# Mutations in a minibinder against S-adenosylmethionine decarboxylase proenzyme

The target was S-adenosylmethionine decarboxylase proenzyme from *Halanaerobium*.

Target sequence: MIKTKKEILGKHIVLEISECNNKKLNDVEFVEKIMVKAALTAGLEISDVVFNQFKSQGVTGVVMIAESHLTIHTWPELGYAAVDLFTCSQSFNTFAAVDLIKEKFEAKRTEVEEIKRGTIKENKLSSLIHFC

Starting minibinder sequence: NKNRNYNAMTKEEIIEALLEILRDEVGSSDEEIEIARRGSQFMSEKKLRAVLKVIDDSEEPVLQRVARNFIRMAARALRRNQ

Folding the sequences together gives this model.
Amino acid sequence: MIKTKKEILGKHIVLEISECNNKKLNDVEFVEKIMVKAALTAGLEISDVVFNQFKSQGVTGVVMIAESHLTIHTWPELGYAAVDLFTCSQSFNTFAAVDLIKEKFEAKRTEVEEIKRGTIKENKLSSLIHFC
Amino acid sequence: NKNRNYNAMTKEEIIEALLEILRDEVGSSDEEIEIARRGSQFMSEKKLRAVLKVIDDSEEPVLQRVARNFIRMAARALRRNQ
């Protein structure tokens, strides 16, 4: 049941990490371990993981979660990764996951935005997609 | 033991390593350990190996959170297969 106030169906955390450790961003086993750890630390139940190393450079991957998903794409040559976390649950500790990801990839610059999904109009969803 | 050869471990070895950590490092109750043992039988080896790698890499307070989450996953797996 959706209340008449600002109830949402889910939230989407968009995390940009920059000036990261390039070698870690290009290590598919490390990237998978950290993303799984972030999911487990946040209290999420993992249903599957799929991670691939690009032939040139970079890792792409997904942690499938019963009520969510957590994805990452890395550009090691730029020291950059784009991380997306979508969850339908309010019991999930997004900041614990974000903090762990920042720390383990040694990001010196981070931008995070939370986007409400499935809202009854009150927002600015499109304008929040631009970081900074 | 964080110097494991994860790829050479059988599913049974992975489960036993997880249960030892729950007992010796996390301090889980006997009931929680038994739920984890039984439920792990119905979890994939791939998922169990991923969990073990993370638990081995975890320190307090993260270790308690990851362990609790693992027990919850095992309990759900057990319920689905009873």
């Amino acid at each position: 049941m959706i209340k008449t106030k600002k109830e949402i169906l889910g939230k989407h955390i968009v995390l940009e990490i920059s000036e990261c450790n390039n070698k870690k961003l290009n290590d598919v086993e490390f990237v998978e371990k950290i993303m799984v750890k972030a999911a487990l630390t946040a209290g999420l139940e993992i249903s599957d993981v799929v991670f691939n190393q690009f032939k040139s450079q970079g890792v792409t991957g997904v942690v499938m979660i019963a009520e969510s998903h957590l994805t990452i794409h890395t550009w090691p040559e730029l020291g950059y990764a784009a991380v997306d976390l979508f969850t339908c649950s309010q019991s999930f500790n997004t900041f614990a996951a974000v903090d762990l990801i920042k720390e383990k990839f040694e990001a010196k610059r981070t931008e995070v935005e939370e986007i409400k999904r499935g809202t009854i109009k009150e927002n600015k969803l499109s304008s929040l997609i631009h970081f900074c | 033991n964080k110097n494991r050869n994860y790829n050479a471990m059988t599913k049974e070895e992975i489960i036993e390593a997880l249960l030892e950590i729950l007992r010796d490092e996390v301090g889980s109750s006997d009931e929680e350990i038994e739920i984890a043992r039984r439920g792990s039988q119905f979890m994939s080896e791939k998922k169990l190996r991923a969990v073990l790698k993370v638990i081995d890499d975890s320190e307090e307070p993260v270790l308690q959170r990851v362990a609790r989450n693992f027990i919850r996953m095992a309990a759900r797996a057990l319920r689905r297969n009873q």

All structures and outcomes described here were computed, and none rests on a measurement of binding.

## Val66→Phe

Each variant was made from, and compared with, the best design so far, termed the reference. The first mutation replaced Val66, in the binder's fourth helix, which rested against Leu40 in a target helix.

The variant was predicted to bind far more weakly than the starting design and was discarded. It could not be placed reliably on the target, so its contacts were unknown. The aromatic ring may have been too large for the space beside Leu40.

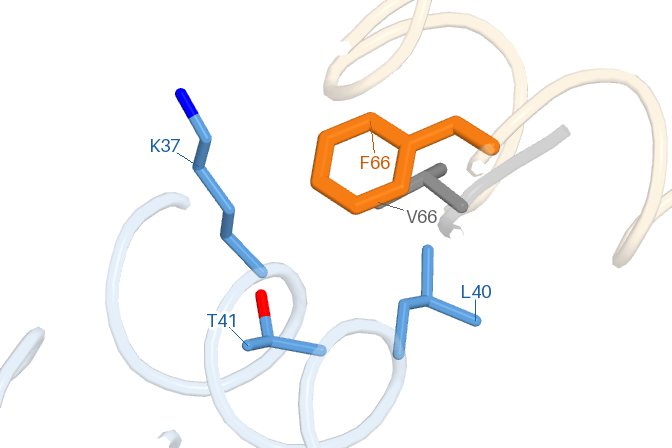
Val66→Phe near target Lys37, Leu40 and Thr41, with the old side chain in gray, the new one in orange and target residues in blue. Dashes in these pictures mark polar contacts in a single prediction; some don't hold up in repeat predictions, and the text doesn't count them.

## Met73→His

Met73, further along the fourth helix, lay against Glu45 in a target loop. With histidine in its place, predicted binding was much weaker, and the reference stood. Again, no trustworthy model of the complex emerged. A rigid, polar ring was plausibly a poor substitute for a flexible, nonpolar chain that could follow the loop's surface.

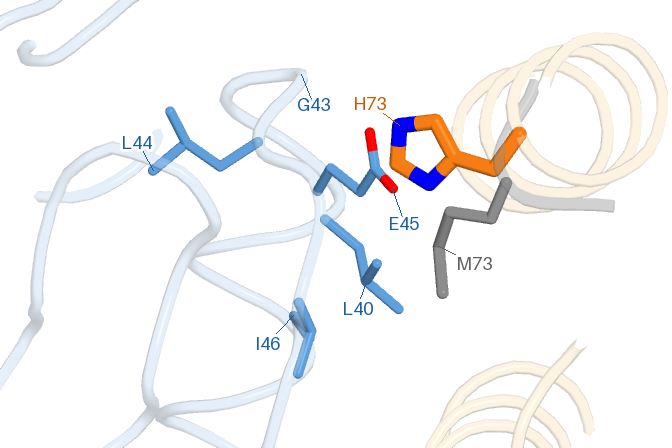
Met73→His beside target Leu40 and the loop from Gly43 to Ile46.

## Arg76→Lys

In the same binder helix, Arg76 packed against target Glu45 and formed a salt bridge with it. Exchanging it for lysine left predicted binding essentially unchanged, and arginine was retained. Lysine kept the salt bridge without the packing, which suggested that the positive charge mattered more than the shape of the group carrying it.

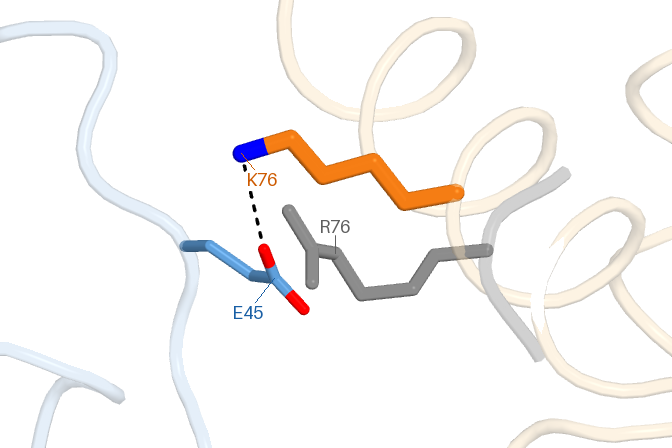
Arg76→Lys with target Glu45.

## Ala50→Ile

Ala50, in the binder's third helix, only grazed target Val36. The isoleucine variant was predicted to bind more tightly and became the reference.

Ile50 packed against Val36 and against Val49 in a target strand. Contacts also appeared along the binder's fourth helix, where Val62 met target Lys37 and Leu100, and Arg65 met target Thr41. The gain may have come from reaching a surface that alanine left largely untouched, from the wider adjustment of the interface, or from both.

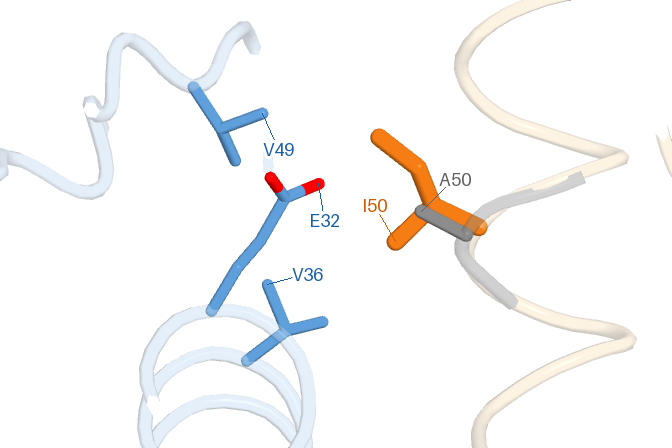
Ala50→Ile among target Glu32, Val36 and Val49.

## Lys47→Arg

Lys47, in the third helix of the binder, donated a hydrogen bond to the backbone of target Ile46. Arginine at this position was predicted to bind more weakly and was not adopted.

Arg47 hydrogen-bonded to the backbones of both Ile46 and Ser47 and packed on Ser47. However, binder Val62 lost touch with target Leu100, as did Arg65 with Thr41. Accommodating the large charged group may have shifted the binder at a cost that the added hydrogen bonding did not repay.

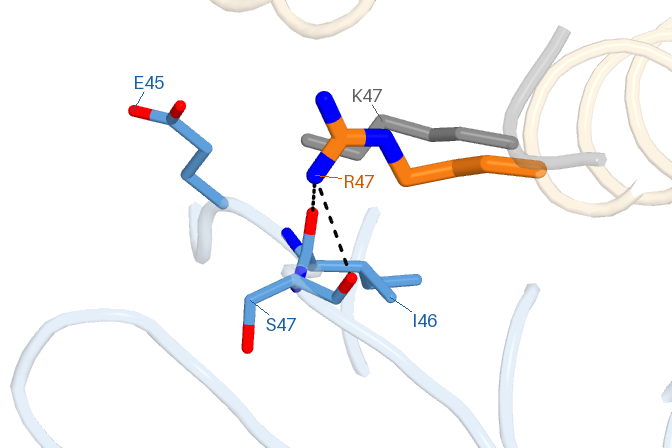
Lys47→Arg next to target Glu45, Ile46 and Ser47.

## Val66→Leu

Binder Val66, which packed on target Leu40, was lengthened to leucine. The prediction was for weaker binding, so valine stayed.

Leucine still touched Leu40, and binder Ser58 gained a hydrogen bond to target Lys37, but Val62 separated from Lys37 and Leu100. Together with the phenylalanine result, this suggested a confined site in which a larger side chain displaced neighboring parts of the binder.

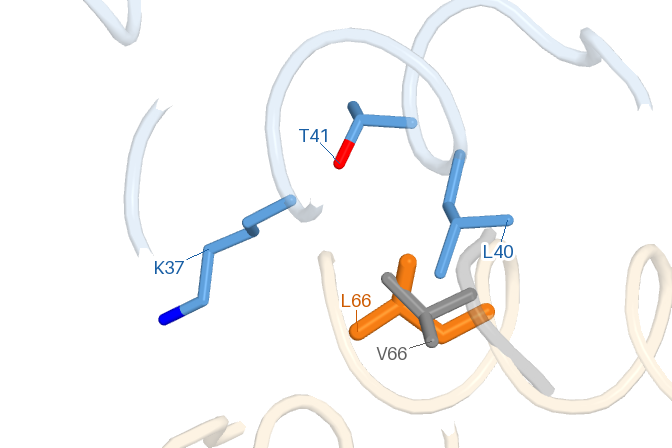
Val66→Leu near target Lys37, Leu40 and Thr41.

## Lys47→Leu

Binder Lys47, with its hydrogen bond to the backbone of target Ile46, was next replaced by leucine. This variant was predicted to bind more tightly and took over as the reference, carrying both Leu47 and Ile50.

Leu47 packed against Ile46 in place of the hydrogen bond. Binder Met73 also reached Ile46, and Ile50 gained contact with target Glu32, while the contacts of Val62 with Lys37 and Leu100 and of Arg65 with Thr41 disappeared. Nonpolar packing around Ile46 probably suited this site better than a charged group, which is costly to withdraw from water. The losses also showed that the Val62 and Arg65 contacts were dispensable.

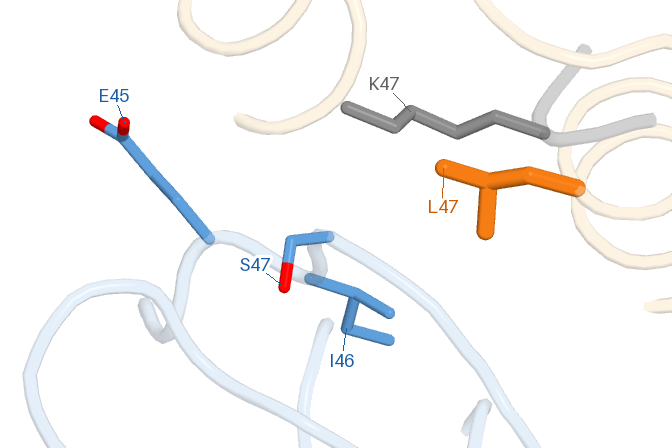
Lys47→Leu next to target Glu45, Ile46 and Ser47.

## Val66→Leu

The replacement of Val66, the binder residue resting on target Leu40, was repeated in the new reference. This variant was also predicted to bind more weakly and was set aside.

Leucine again met Leu40, but this time binder Asp57 lost both its salt bridge and its backbone hydrogen bond to target Lys37. In both backgrounds, therefore, leucine disturbed contacts with Lys37, consistent with too little room at position 66.

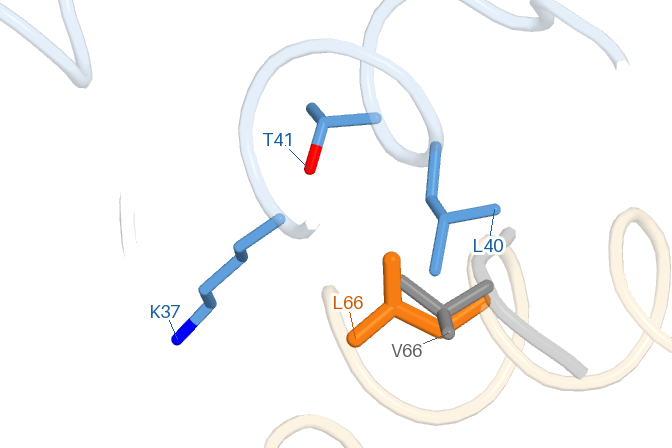
Val66→Leu in the Leu47 background, with target Lys37, Leu40 and Thr41.

## Ile50→Ser

Binder Ile50, now packed against Glu32 and Val36 of the target helix, was changed to the small, polar serine. Predicted binding was about the same, and isoleucine was kept.

Ser50 remained in contact with Val36 and formed a hydrogen bond to Glu32, while binder Arg65 returned to target Thr41. These interactions may have offset the loss of nonpolar surface. A large hydrophobic side chain was evidently not the only way to occupy this position.

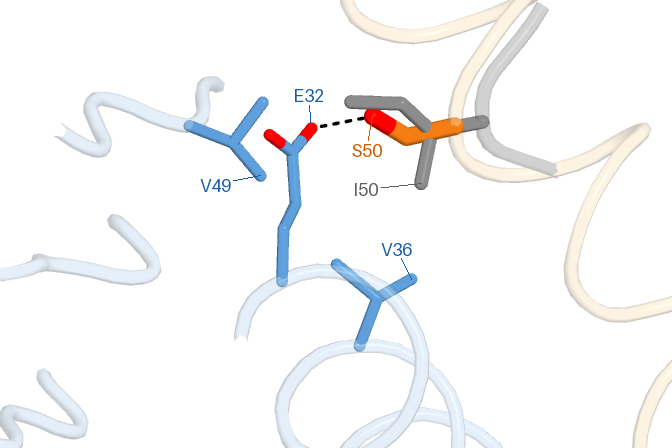
Ile50→Ser among target Glu32, Val36 and Val49.

## Arg72→Lys

Arg72, in the binder's fourth helix, made only marginal contact with target Gly43 and Glu45. The lysine variant was predicted to bind about as tightly as the reference and did not replace it. Lys72 packed against Glu45, and either residue placed a positive charge near this acidic side chain, which may explain why the exchange made so little difference.

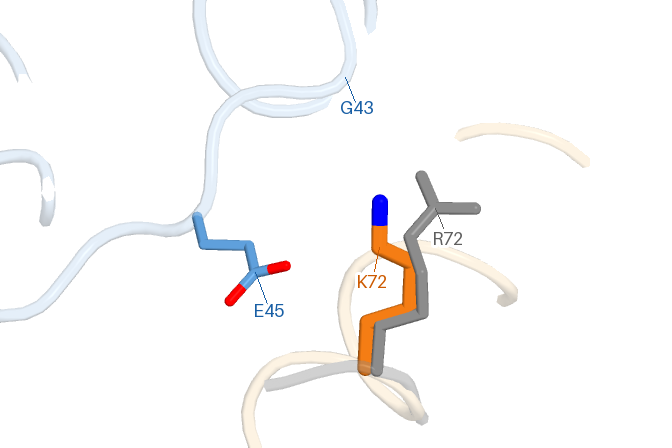
Arg72→Lys beside target Gly43 and Glu45.

## Ile50→Lys

Lysine was substituted for binder Ile50, which lay against target Glu32 and Val36. Binding was predicted to be far weaker, and the mutation was dropped.

Lys50 formed a salt bridge with Glu32 and packed on Val49, but no longer on Val36. The binder's Lys46 also lost its hydrogen bond to the backbone of Val49. The new ion pair apparently could not compensate for these losses and for bringing a charge onto a partly nonpolar surface.

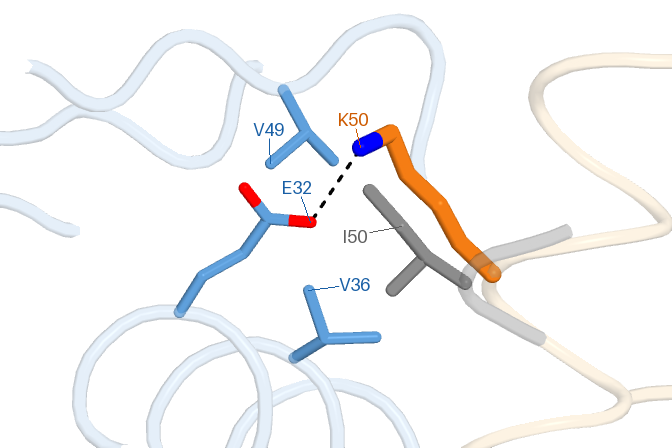
Ile50→Lys among target Glu32, Val36 and Val49.

## Asp57→Asn

Asp57, in the binder's third helix, formed salt bridges with target Lys33 and Lys37, packed on Lys33 and made a backbone hydrogen bond to Lys37. It was changed to asparagine, which is similar in shape but uncharged.

The variant was predicted to bind much more weakly, and aspartate remained. No dependable binding arrangement was obtained. Since the mutation scarcely altered side-chain size, the loss of negative charge beside the lysines was the likeliest cause.

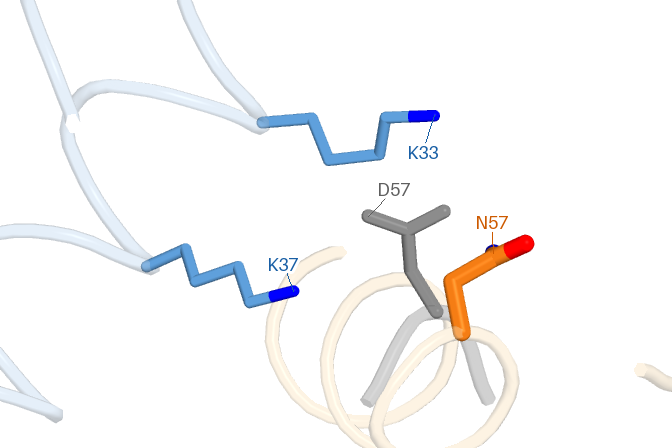
Asp57→Asn with target Lys33 and Lys37.

## Val62→Leu

Val62, in the binder's fourth helix, only brushed target Lys37 and Thr41. Leucine made no appreciable difference to predicted binding and was not carried forward. Both Leu62 and binder Arg65 packed against Thr41 in this variant, suggesting that the site had room for a larger residue but that additional contact there contributed little.

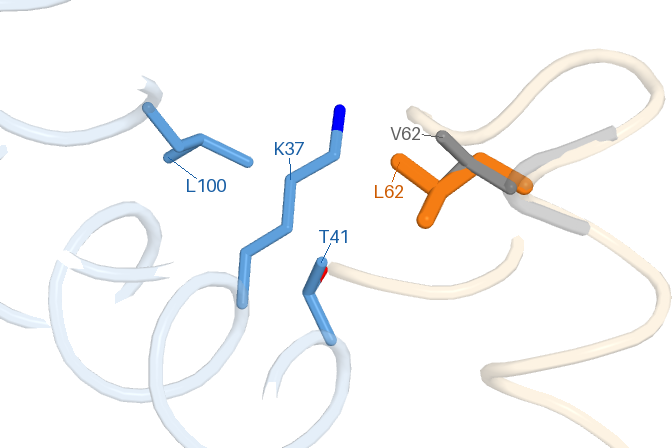
Val62→Leu near target Lys37, Thr41 and Leu100.

## Ile50→Glu

Glutamate was introduced in place of binder Ile50, the residue covering target Glu32 and Val36. The resulting variant was predicted to bind more weakly, leaving the reference unchanged.

Glu50 preserved the packing on both residues but brought its negative charge close to that of Glu32, and repulsion probably contributed. Because lysine had fared worse still, the site appeared to disfavor charge of either sign.

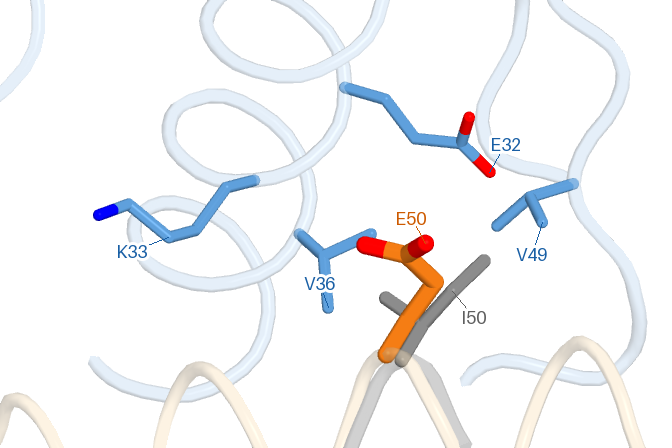
Ile50→Glu among target Glu32, Lys33, Val36 and Val49.

## Asp57→Gln

Binder Asp57, which bridged target Lys33 and Lys37, was replaced with the longer, neutral glutamine. A large loss of binding was predicted, and the variant was rejected.

Gln57 packed on Lys33 and hydrogen-bonded to it, but it could not form salt bridges and no longer engaged Lys37. The similar outcomes with both amides supported the inference that this position needed a negative charge.

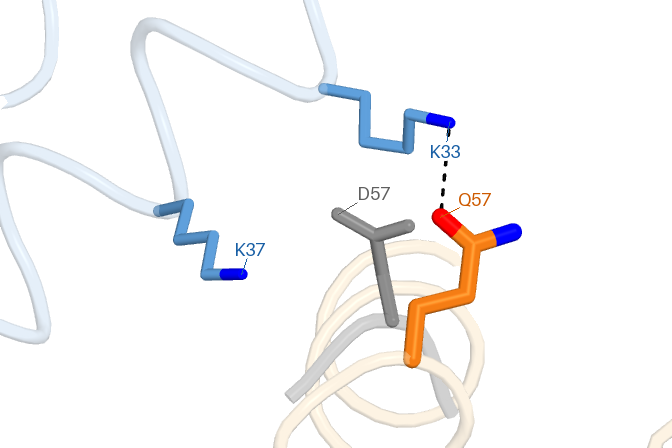
Asp57→Gln with target Lys33 and Lys37.

## Ile50→Leu

Ile50 of the binder, in contact with target Glu32 and Val36, was exchanged for its isomer leucine. The two designs were predicted to bind comparably, so isoleucine stayed.

Leu50 kept those contacts and also reached Val49, while binder Lys53 came to rest on target Lys33. As with serine, the site seemed to accommodate an uncharged side chain without requiring one particular shape.

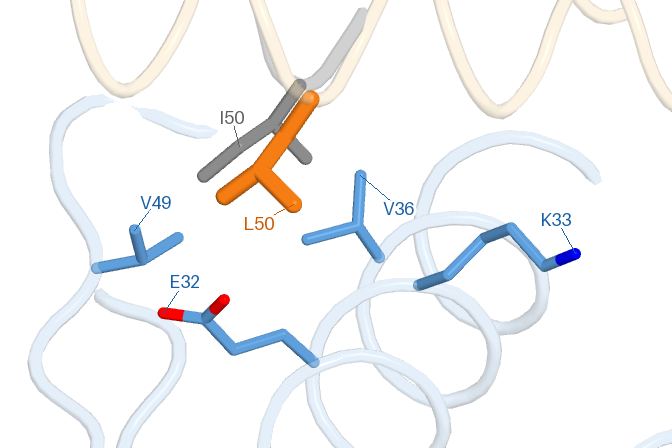
Ile50→Leu among target Glu32, Lys33, Val36 and Val49.

## Leu47→Met

Binder Leu47, which packed on target Ile46, was changed to methionine. The variant was predicted to bind more weakly and was not retained.

Met47 touched both Ile46 and Asp48, and binder Arg80 gained a salt bridge with target Glu45, so the contacts did not explain the outcome. One possibility was that the more flexible methionine paid a greater price for being held in place.

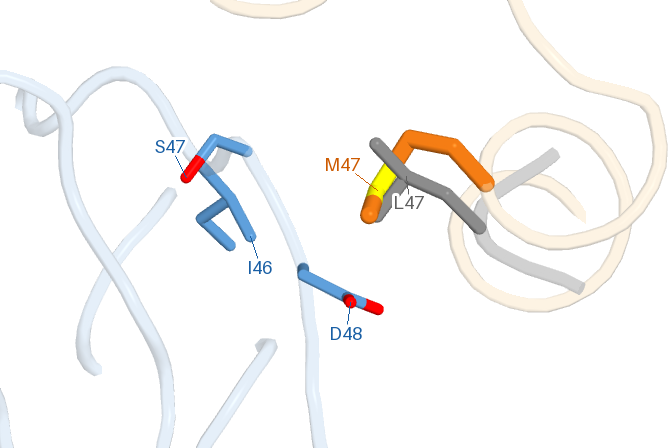
Leu47→Met next to target Ile46, Ser47 and Asp48.

## Asn69→Thr

Asn69, in the binder's fourth helix, hydrogen-bonded to the backbones of target Leu40 and Leu44 and packed against Leu40 and Gly43, where the target helix gave way to a loop. With threonine here, the binder was predicted to bind far more tightly, and the variant became the reference.

Thr69 gave up the hydrogen bond to Leu44, kept the one to Leu40, and extended its packing to Glu45. In addition, binder Met73 reached Leu40 and Arg65 regained Thr41. Threonine's compact combination of a hydroxyl and a methyl group probably allowed the helix to settle more closely while still satisfying the Leu40 backbone.

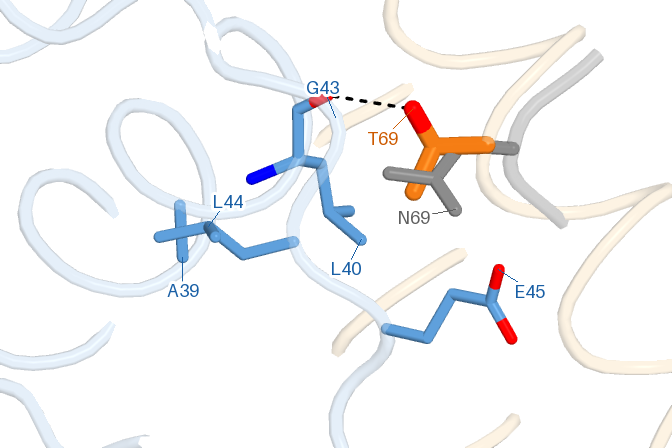
Asn69→Thr with target Ala39, Leu40, Gly43, Leu44 and Glu45.

## The resulting design

The best design overall combined Lys47→Leu, Ala50→Ile and Asn69→Thr. Its interface was modelled with confidence, and it was predicted to bind far more tightly than the starting design.

Final sequence: NKNRNYNAMTKEEIIEALLEILRDEVGSSDEEIEIARRGSQFMSEKLLRIVLKVIDDSEEPVLQRVARTFIRMAARALRRNQ

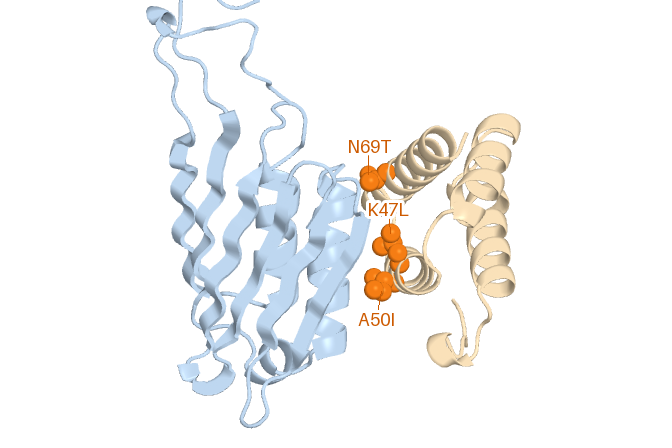
The final complex, with the target in pale blue, the binder in pale orange and the side chains that differ from the start as orange spheres.

## What the target required of a binder

The predictions favored an interface carried by the binder's third and fourth helices. On the third, they favored a negative charge at position 57, facing target Lys33 and Lys37, and leucine at 47, against target Ile46. Position 50, over target Glu32 and Val36, accepted isoleucine, leucine or serine. Binder Val54 packed on the target helix, and Lys46 paired with target Asp48 and the Val49 backbone, although neither binder residue was varied.

On the fourth helix, the predictions favored close packing around target Leu40 and the adjoining loop, with a small valine at 66, threonine at 69 and methionine at 73. Either arginine or lysine served at 72 and 76, near target Glu45, and position 62 tolerated valine or leucine.

The changes to avoid were neutral amides at 57, charged residues at 50, larger side chains at 66, histidine at 73, and basic residues or methionine in place of Leu47. Added hydrogen bonds and salt bridges did not by themselves tighten predicted binding, which appeared to depend more on side chains that fitted their sites in size and polarity.